# Nanobody against a PqqD family protein: CDR3 and CDR2 swaps

This site posed a mixed chemical problem. A nonpolar patch of leucine and phenylalanine side chains lay beside an exposed strand whose backbone could hydrogen bond, and acidic and basic residues surrounded both. A binder had to cover the greasy part, pair with the strand and meet the charges with their opposites. The target was a PqqD family protein from unclassified Sphingomonas, and the binder was a nanobody. Structures and outcomes alike were computed, not measured: each effect reported here rests on how a structure prediction model scored the interface.

Target sequence: MTITDDMMISQTGNALSTEIDGEAVLIGLETGRYFGLDSIGTEIWRRIEQPCRLDRLCTDLAEAFEGDPAMITAETRAFLALLVERDLARAA

Starting nanobody: QVQLQESGGGLVQAGGSLRLSCAASGTDDSIGRMGWYRQAPGKEREFVATITRDGSTRYADSVKGRFTISRDNAKNTVYLQMNSLKPEDTAVYYCAVQVRTDGTKFLFEIYWGQGTQVTVSS

Predicted complex (target, then binder):
């Protein structure tokens, strides 16, 4: 699924989540599969606890993290697409 | 499919030592964080130690100074050296590994071993 800048991204609620040492661990409720997020993934995960526009999210992350804004945006989009594919996030 | 092979558990007297090993196979992807967790009868599974791919370690307070986690990235194997063992260390010890998923470096799938029993007698 292709996600676009005007879409709202949020957690689906289809996973239990906890944090260990500041890094999230997710358990998909339908699949029973476990996922871990690194510190950057965890920060993105926290920011989509409530719906957030993709373009606003990428802008905010580019300001919060050091690096090339275009690379930050591309990596964030790839990550969110995987979360949507795994039914951990929703794009609307 | 990732397969985890744990070994090294057993029965040991208090004050003794054991070394646990967990070898991961079935993936060409780099394995990220590896770790050990334990579960005593009637208790929830608890964190023991983790090690990142670059070698950064973290320990539960109850094991600091007694346990040492290490890894061999060429063999995709994590170790737990357990020294000065106490009866309260008695538990099933579980290996856990994070396997990178395609398309992003921010997300890992976590696989668990079947567990190995460690029993520390007084």
């Amino acid at each position: 699924m292709t996600i676009t800048d005007d879409m709202m991204i949020s957690q689906t609620g289809n996973a239990l989540s906890t944090e260990i040492d500041g890094e999230a661990v997710l358990i998909g409720l339908e699949t029973g599969r476990y996922f871990g997020l690194d510190s950057i993934g965890t920060e993105i995960w926290r920011r989509i606890e409530q719906p957030c526009r993709l373009d606003r999210l990428c802008t905010d992350l580019a300001e919060a993290f050091e690096g090339d804004p275009a690379m930050i945006t591309a990596e964030t989009r790839a990550f969110l697409a995987l979360l949507v594919e795994r039914d951990l996030a929703r794009a609307a | 499919q990732v397969q985890l092979q744990e070994s090294g558990g057993g029965l040991v007297q208090a004050g003794g030592s054991l070394r646990l090993s967990c070898a991961a196979s079935g993936t060409d992807d780099s394995i990220g964080r590896m770790g050990w967790y334990r579960q005593a009868p009637g208790k929830e599974r608890e964190f023991v130690a983790t090690i990142t791919r670059d070698g950064s370690t973290r320990y539960a307070d109850s094991v600091k100074g007694r346990f040492t986690i290490s890894r061999d990235n060429a063999k995709n194997t994590v170790y737990l050296q357990m020294n000065s063992l106490k009866p309260e260390d008695t538990a099933v010890y579980y290996c856990a590994v994070q396997v990178r998923t395609d398309g992003t470096k921010f997300l890992f799938e976590i696989y668990w071993g079947q567990g190995t029993q460690v029993t520390v007698s007084s």

Residues are numbered sequentially along each chain. In the starting model, CDR3 did most of the work. The binder's Phe106, Phe108 and Ile110 made backbone hydrogen bonds with the target's Asp38, Gly36 and Tyr34. Its Leu107 lay against the target's Phe35, Leu37 and Phe79. Around them, the binder's Arg33, Arg58 and Lys105 formed salt bridges with the target's Glu23, Asp21 and Glu75, and its Glu109 paired with the target's Arg33. This design was the first incumbent, and each mutant below was compared with the incumbent of its moment.

1. Once Thr104→Asn, Phe106→His and Phe108→Gln were made, the binder was predicted to grip the target about as tightly as the incumbent, which stayed. Asn104 still touched the target's Phe79 and Leu82, and residue 108 kept its backbone bond with Gly36. His106 lost contact with the target's Gly41, Ile44 and Glu75 but gained a hydrogen bond to Asp38. That polar gain may have offset the smaller contact area, and also the loss of Lys105's salt bridge with the target's Glu75.

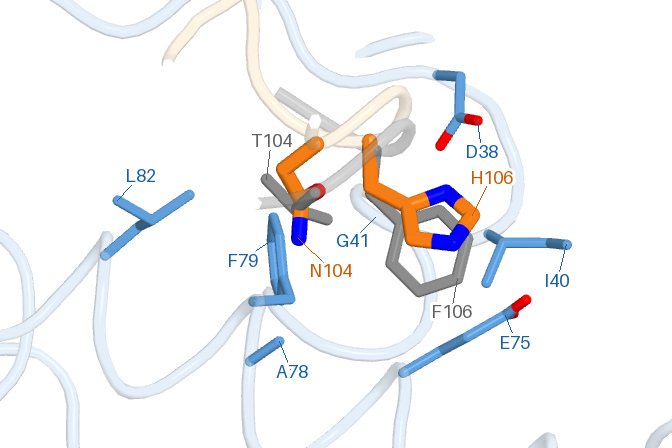
Phe106→His and Thr104→Asn, with the old side chains in gray, the new ones in orange and the target's residues, including Asp38, Phe79 and Leu82, in blue. In every panel, a dashed line is a polar contact in that particular model; some don't hold up in repeat predictions, and the text doesn't count them.

2. Quick pass on Gly103→Pro and Ile110→Val: the pair was predicted to hurt binding badly, and the incumbent stayed. Gly103 had made only slight contact with the target's Ala78 and Leu82. Ile110 had covered the target's Val25, Tyr34, Phe35 and Gly36. The model could not place either new residue with confidence, so there were no contacts to explain the drop or to divide the blame.

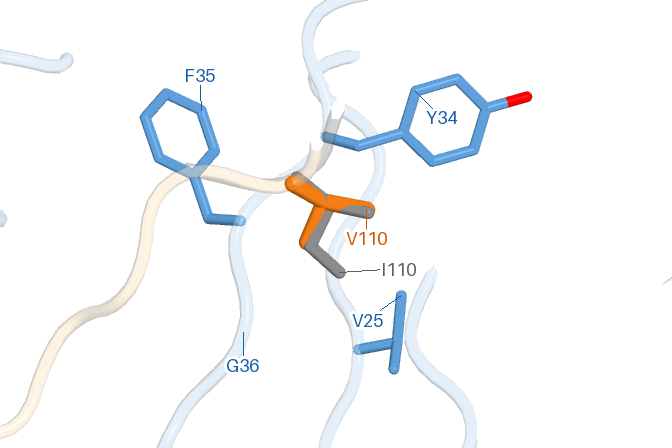
Ile110→Val beside the target's Val25, Tyr34, Phe35 and Gly36.

3. Grafting Phe106→Leu and Ile110→Val onto the incumbent was predicted to loosen its grip by a large margin, so neither was kept. Phe106 had reached across the target's Asp38, Ile40, Gly41, Ile44, Glu75 and Phe79. Leucine is also nonpolar but smaller and not aromatic, which may have left part of that surface uncovered. This stays tentative, because again neither new residue had a reliable position and Ile110→Val came along too.

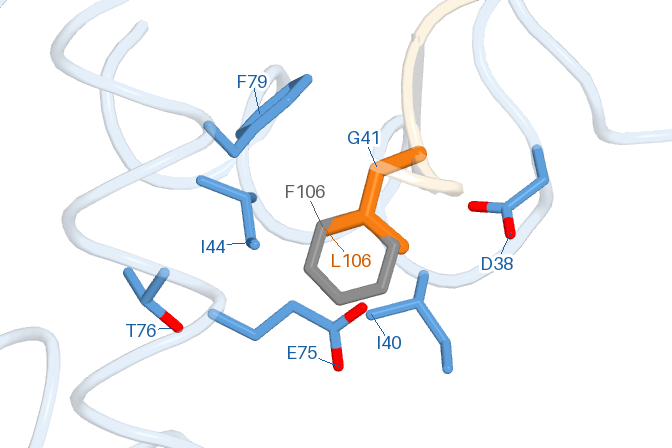
Phe106→Leu near the target's Asp38, Ile40, Glu75 and Phe79.

4. Under the Asp54→Gly and Lys105→Arg mutant, interaction with the target was predicted to be essentially unaffected, and the incumbent stayed. Asp54, in CDR2, had no lasting contact with the target, and neither did its glycine replacement. Arg105 kept the salt bridge with the target's Glu75, as might be expected when one positive side chain replaces another.

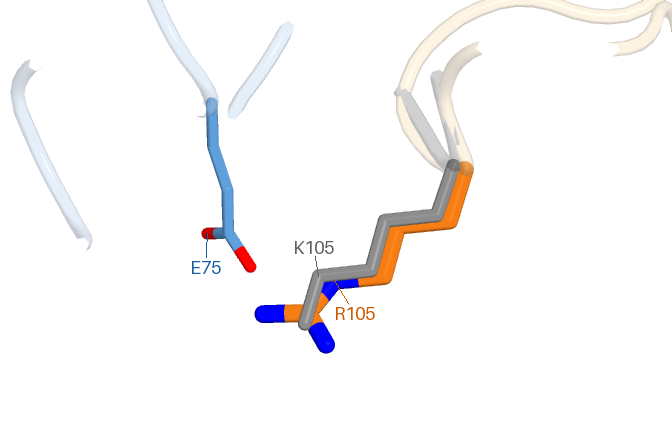
Lys105→Arg facing the target's Glu75.

5. Thr104→Trp and Phe106→Lys yielded a binder predicted to grip the target much less firmly than the incumbent, which stayed. Thr104 had rested on the target's Phe79 and Leu82, and Phe106 on a wider surface that included Ile40 and Phe79. A charged lysine is a poor match for those nonpolar neighbours, which may have contributed. The model gave no dependable placement for either side chain, so the contacts could not confirm it.

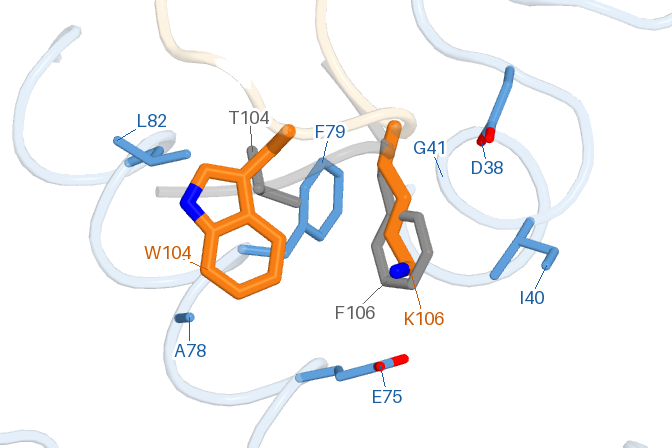
Phe106→Lys and Thr104→Trp near the target's Asp38, Ile40, Phe79 and Leu82.

6. With Asp102→Ser and Leu107→Ser in place, predicted binding fell, and the incumbent stayed. Asp102 had made only glancing contact with the target's Leu82, whereas Leu107 sat against Phe35, Leu37 and Phe79. Serine is small and polar, so it probably covered that greasy surface poorly. Neither serine was placed confidently, and the two swaps were not tested apart.

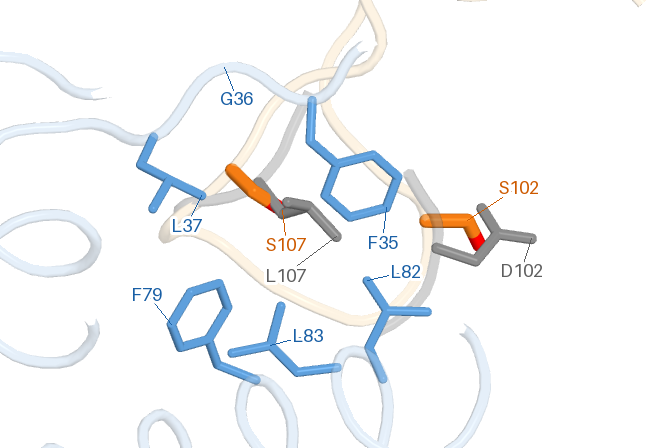
Leu107→Ser and Asp102→Ser near the target's Phe35, Leu37, Phe79 and Leu82.

7. Once Arg58→Val and Thr104→Ser were made, the binder was predicted to grip the target far more tightly than the incumbent, so both swaps were carried forward. Val58 gave up Arg58's salt bridge with the target's Asp21 but stayed in contact with it. Ser104 touched Phe79 and Leu82 more lightly than threonine had. Elsewhere, the binder's Arg33 added a salt bridge with Asp21, and its Phe47 met the target's Ile20. Arg33 may have made up for the lost charge pair, though the contacts do not account for so large a gain.

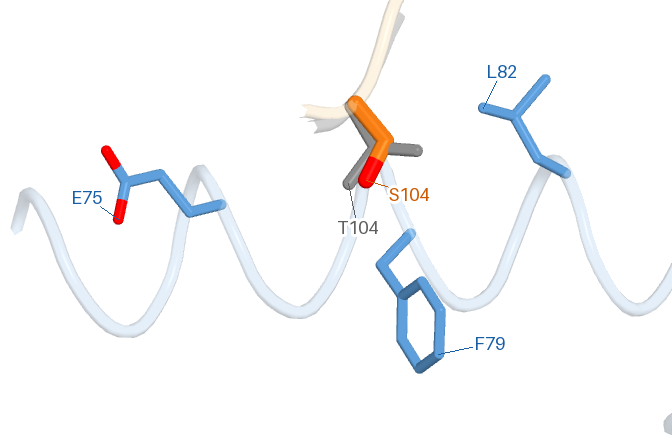
Thr104→Ser near the target's Glu75, Phe79 and Leu82.

8. Quick pass on Gly103→Phe, Ser104→Trp and Leu107→Phe: the set was predicted to hurt binding severely, and the incumbent stayed. Phe103 found no steady partner. Trp104 covered the target's Ala78 and Leu82, and Phe107 kept leucine's contacts while adding Leu37 and Leu83. Contact therefore grew while the predicted grip weakened. Crowding from three larger side chains is one possible reason, but the model did not show it directly.

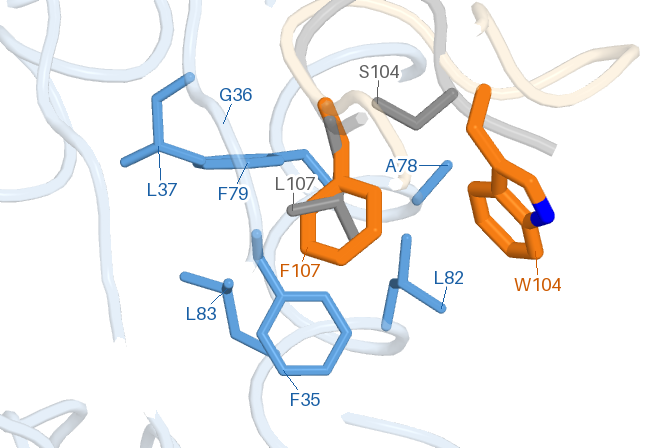
Leu107→Phe and Ser104→Trp near the target's Phe35, Leu37, Phe79 and Leu82.

9. Grafting Thr101→Val and Phe106→His onto the incumbent was predicted to improve its grip on the target, and both were carried forward. Thr101 had only brushed the target's Leu82 and Arg86, while Val101 settled against Leu82. His106 again traded some of phenylalanine's reach for a hydrogen bond to Asp38, and kept its backbone bond there. A nonpolar side chain facing Leu82 and a polar one facing Asp38 both make chemical sense, but the gain could not be divided between them.

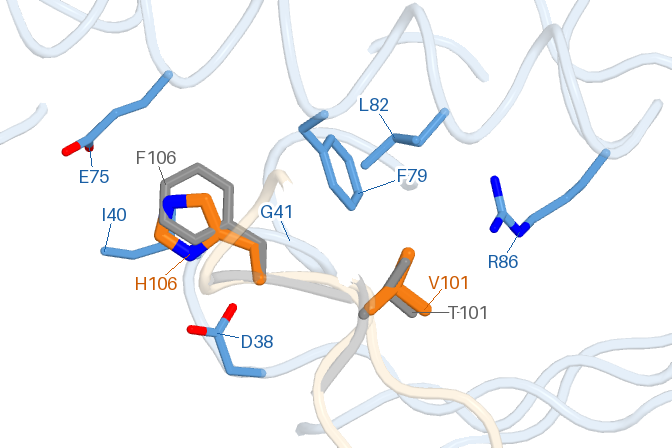
Phe106→His and Thr101→Val near the target's Asp38, Ile40, Phe79 and Leu82.

10. Under the Val101→Asn and Ser104→Lys mutant, interaction with the target was predicted to be strongly disfavoured, and the incumbent stayed. Asn101 left Leu82 and only grazed the target's Arg86, while Lys104 lay along Leu82 instead. The binder's Arg33 also lost its salt bridge with the target's Asp21. Polar asparagine probably suited the greasy Leu82 less well than valine, though Ser104→Lys may have done harm too.

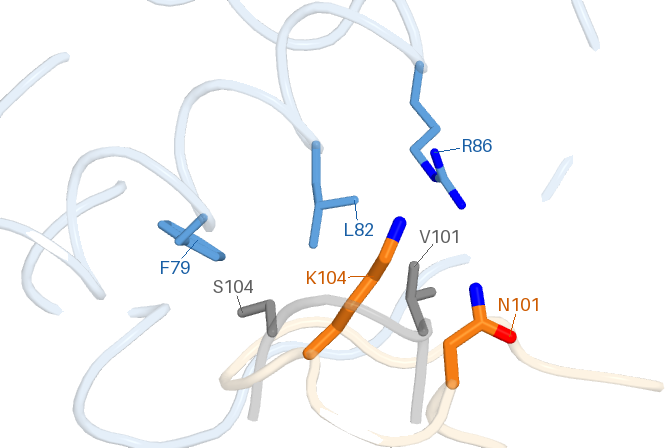
Ser104→Lys and Val101→Asn near the target's Phe79, Leu82 and Arg86.

11. Thr50→Trp, Leu107→Tyr and Ile110→Thr yielded a binder predicted to grip the target far less firmly than the incumbent, which stayed. Trp50 gained contact with the target's Ile20 and Val25. Tyr107 kept leucine's neighbours and added a hydrogen bond to Arg86. Thr110 kept the backbone bond with Tyr34, and its side chain bonded to that residue's backbone as well, but it no longer touched Val25, Phe35 or Gly36. Threonine's smaller, more polar side chain may have cost useful nonpolar contact there.

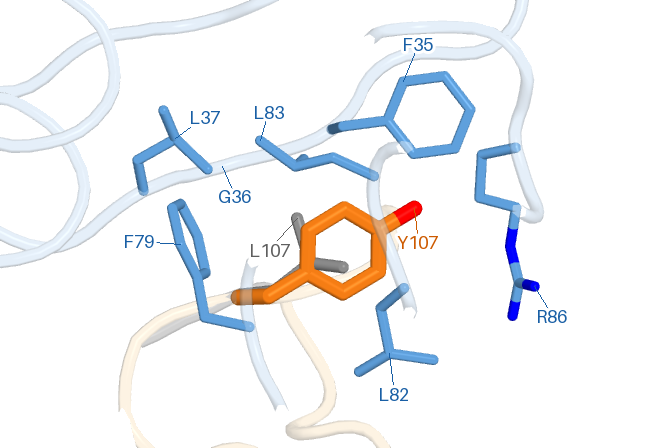
Leu107→Tyr near the target's Phe35, Phe79, Leu82 and Arg86.

12. With Ser104→Pro and Leu107→Met in place, predicted binding fell steeply, and the incumbent stayed. Pro104 rested on the target's Ala78 and Leu82, which serine had met only lightly or not at all. Met107 kept leucine's contacts and added Leu37. The binder's Arg33 lost its salt bridge with Asp21, but that seems too little to explain the size of the drop.

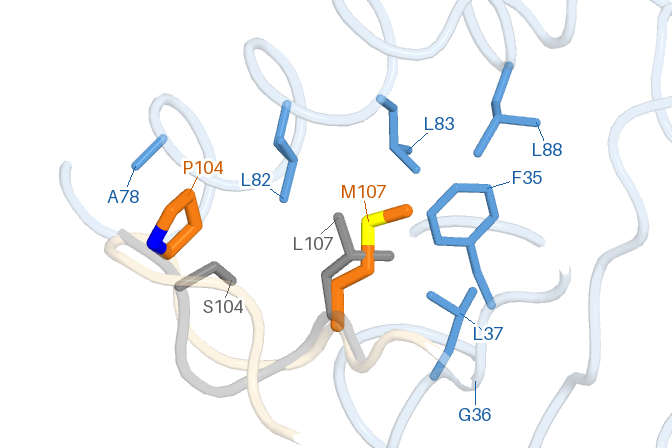
Leu107→Met and Ser104→Pro near the target's Phe35, Leu37, Ala78 and Leu82.

13. Once Gln98→Tyr, Lys105→Arg and Glu109→Asp were made, the binder was predicted to grip the target more tightly than the incumbent, and all three were carried forward. Gln98 had barely met the target's Gly36, while Tyr98 lay against it, perhaps because its aromatic ring offered more surface. Arg105 held the salt bridge with Glu75, and Asp109 held the one with the target's Arg33 while giving up contact with Phe35. The binder's own Arg33 lost its bridge with Asp21. No one swap could be credited.

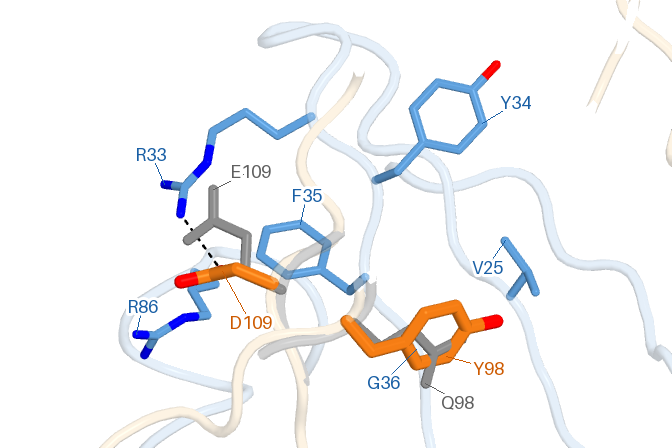
Glu109→Asp and Gln98→Tyr near the target's Arg33, Tyr34, Phe35 and Gly36.

14. Quick pass on Ser104→Phe and Ile110→Met: the pair was predicted to hurt binding greatly, and the incumbent stayed. Phe104 covered the target's Ala78 and Leu82. Met110 kept the backbone bond with Tyr34 and the contacts with Phe35 and Gly36, and touched Val25 as well. Nothing in these contacts explains the loss.

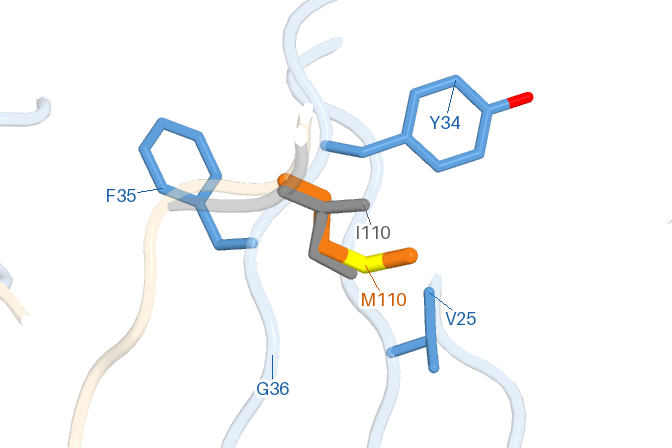
Ile110→Met near the target's Val25, Tyr34, Phe35 and Gly36.

15. Grafting Thr50→Ala, Val101→Trp and Ile110→Tyr onto the incumbent was predicted to loosen its grip on the target markedly, and the incumbent stayed. Ala50 lost a faint contact with the target's Ile20. Trp101 left Leu82 and only skimmed Arg86. Tyr110 touched Val25, Tyr34 and Gly36, but lost Phe35 and the backbone bond with Tyr34. Losing that bond is a plausible part of the cause, alongside the other changes.

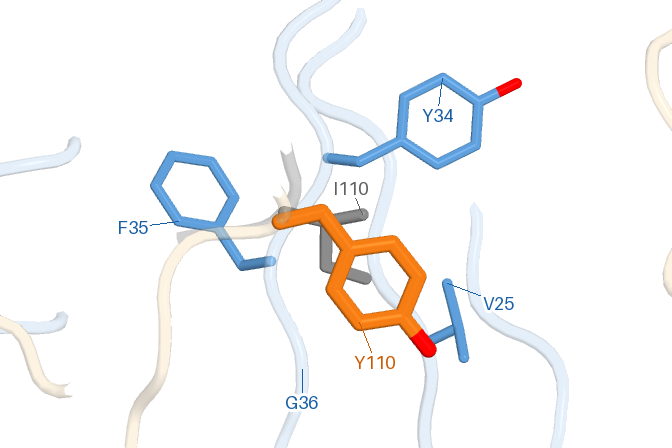
Ile110→Tyr near the target's Val25, Tyr34, Phe35 and Gly36.

16. Under the Gly103→Arg and Phe108→Lys mutant, interaction with the target was predicted to be disfavoured, and the incumbent stayed. Arg103 reached Leu82 and formed a salt bridge with the target's Glu85. Lys108 kept the backbone bond with Gly36, but its side chain no longer lay against that residue. Leu107 meanwhile lost Leu82 and Leu83, a nonpolar loss that may have outweighed the new charge pair.

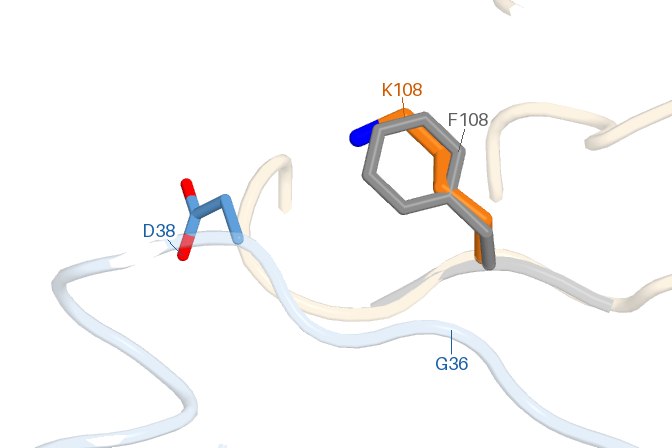
Phe108→Lys near the target's Gly36 and Asp38.

The best design overall was therefore the incumbent set by mutant 13, predicted to grip the target far more tightly than the starting nanobody. It carried Arg58→Val, Gln98→Tyr, Thr101→Val, Thr104→Ser, Lys105→Arg, Phe106→His and Glu109→Asp.

Final nanobody: QVQLQESGGGLVQAGGSLRLSCAASGTDDSIGRMGWYRQAPGKEREFVATITRDGSTVYADSVKGRFTISRDNAKNTVYLQMNSLKPEDTAVYYCAVYVRVDGSRHLFDIYWGQGTQVTVSS

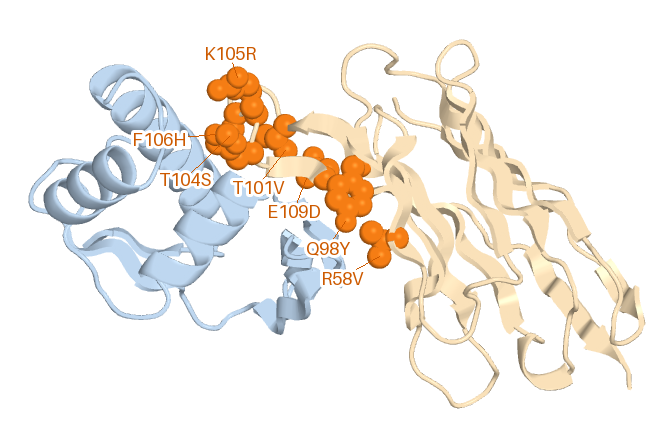
The whole final complex, with the target in pale blue, the binder in pale orange and the side chains that differ from the start as orange spheres.

What this target wants from a binder

The predictions favored a CDR3 that paired with the target's strand through the backbone of residues 106, 108 and 110, opposite Asp38, Gly36 and Tyr34. Leucine at 107 and isoleucine at 110 suited the nonpolar surface between those bonds, and every set that replaced either one scored worse. Valine at 101 suited Leu82 better than asparagine or tryptophan appeared to.

At 106, histidine was tolerated or favored beside Asp38, while the sets with leucine or lysine lost ground. At 105, a positive side chain answered Glu75, with lysine and arginine looking interchangeable. At 109, either acid could pair with the target's Arg33. Tyrosine at 98 and valine at 58 appeared only in improved sets, but neither was tested alone.

The predictions advised against filling position 104 with tryptophan, phenylalanine, proline or lysine; small serine sat in the best designs. Replacing Gly103 also went with losses each time. Most swaps came in company, so these are leanings rather than proven rules. More contact did not reliably mean a better predicted grip.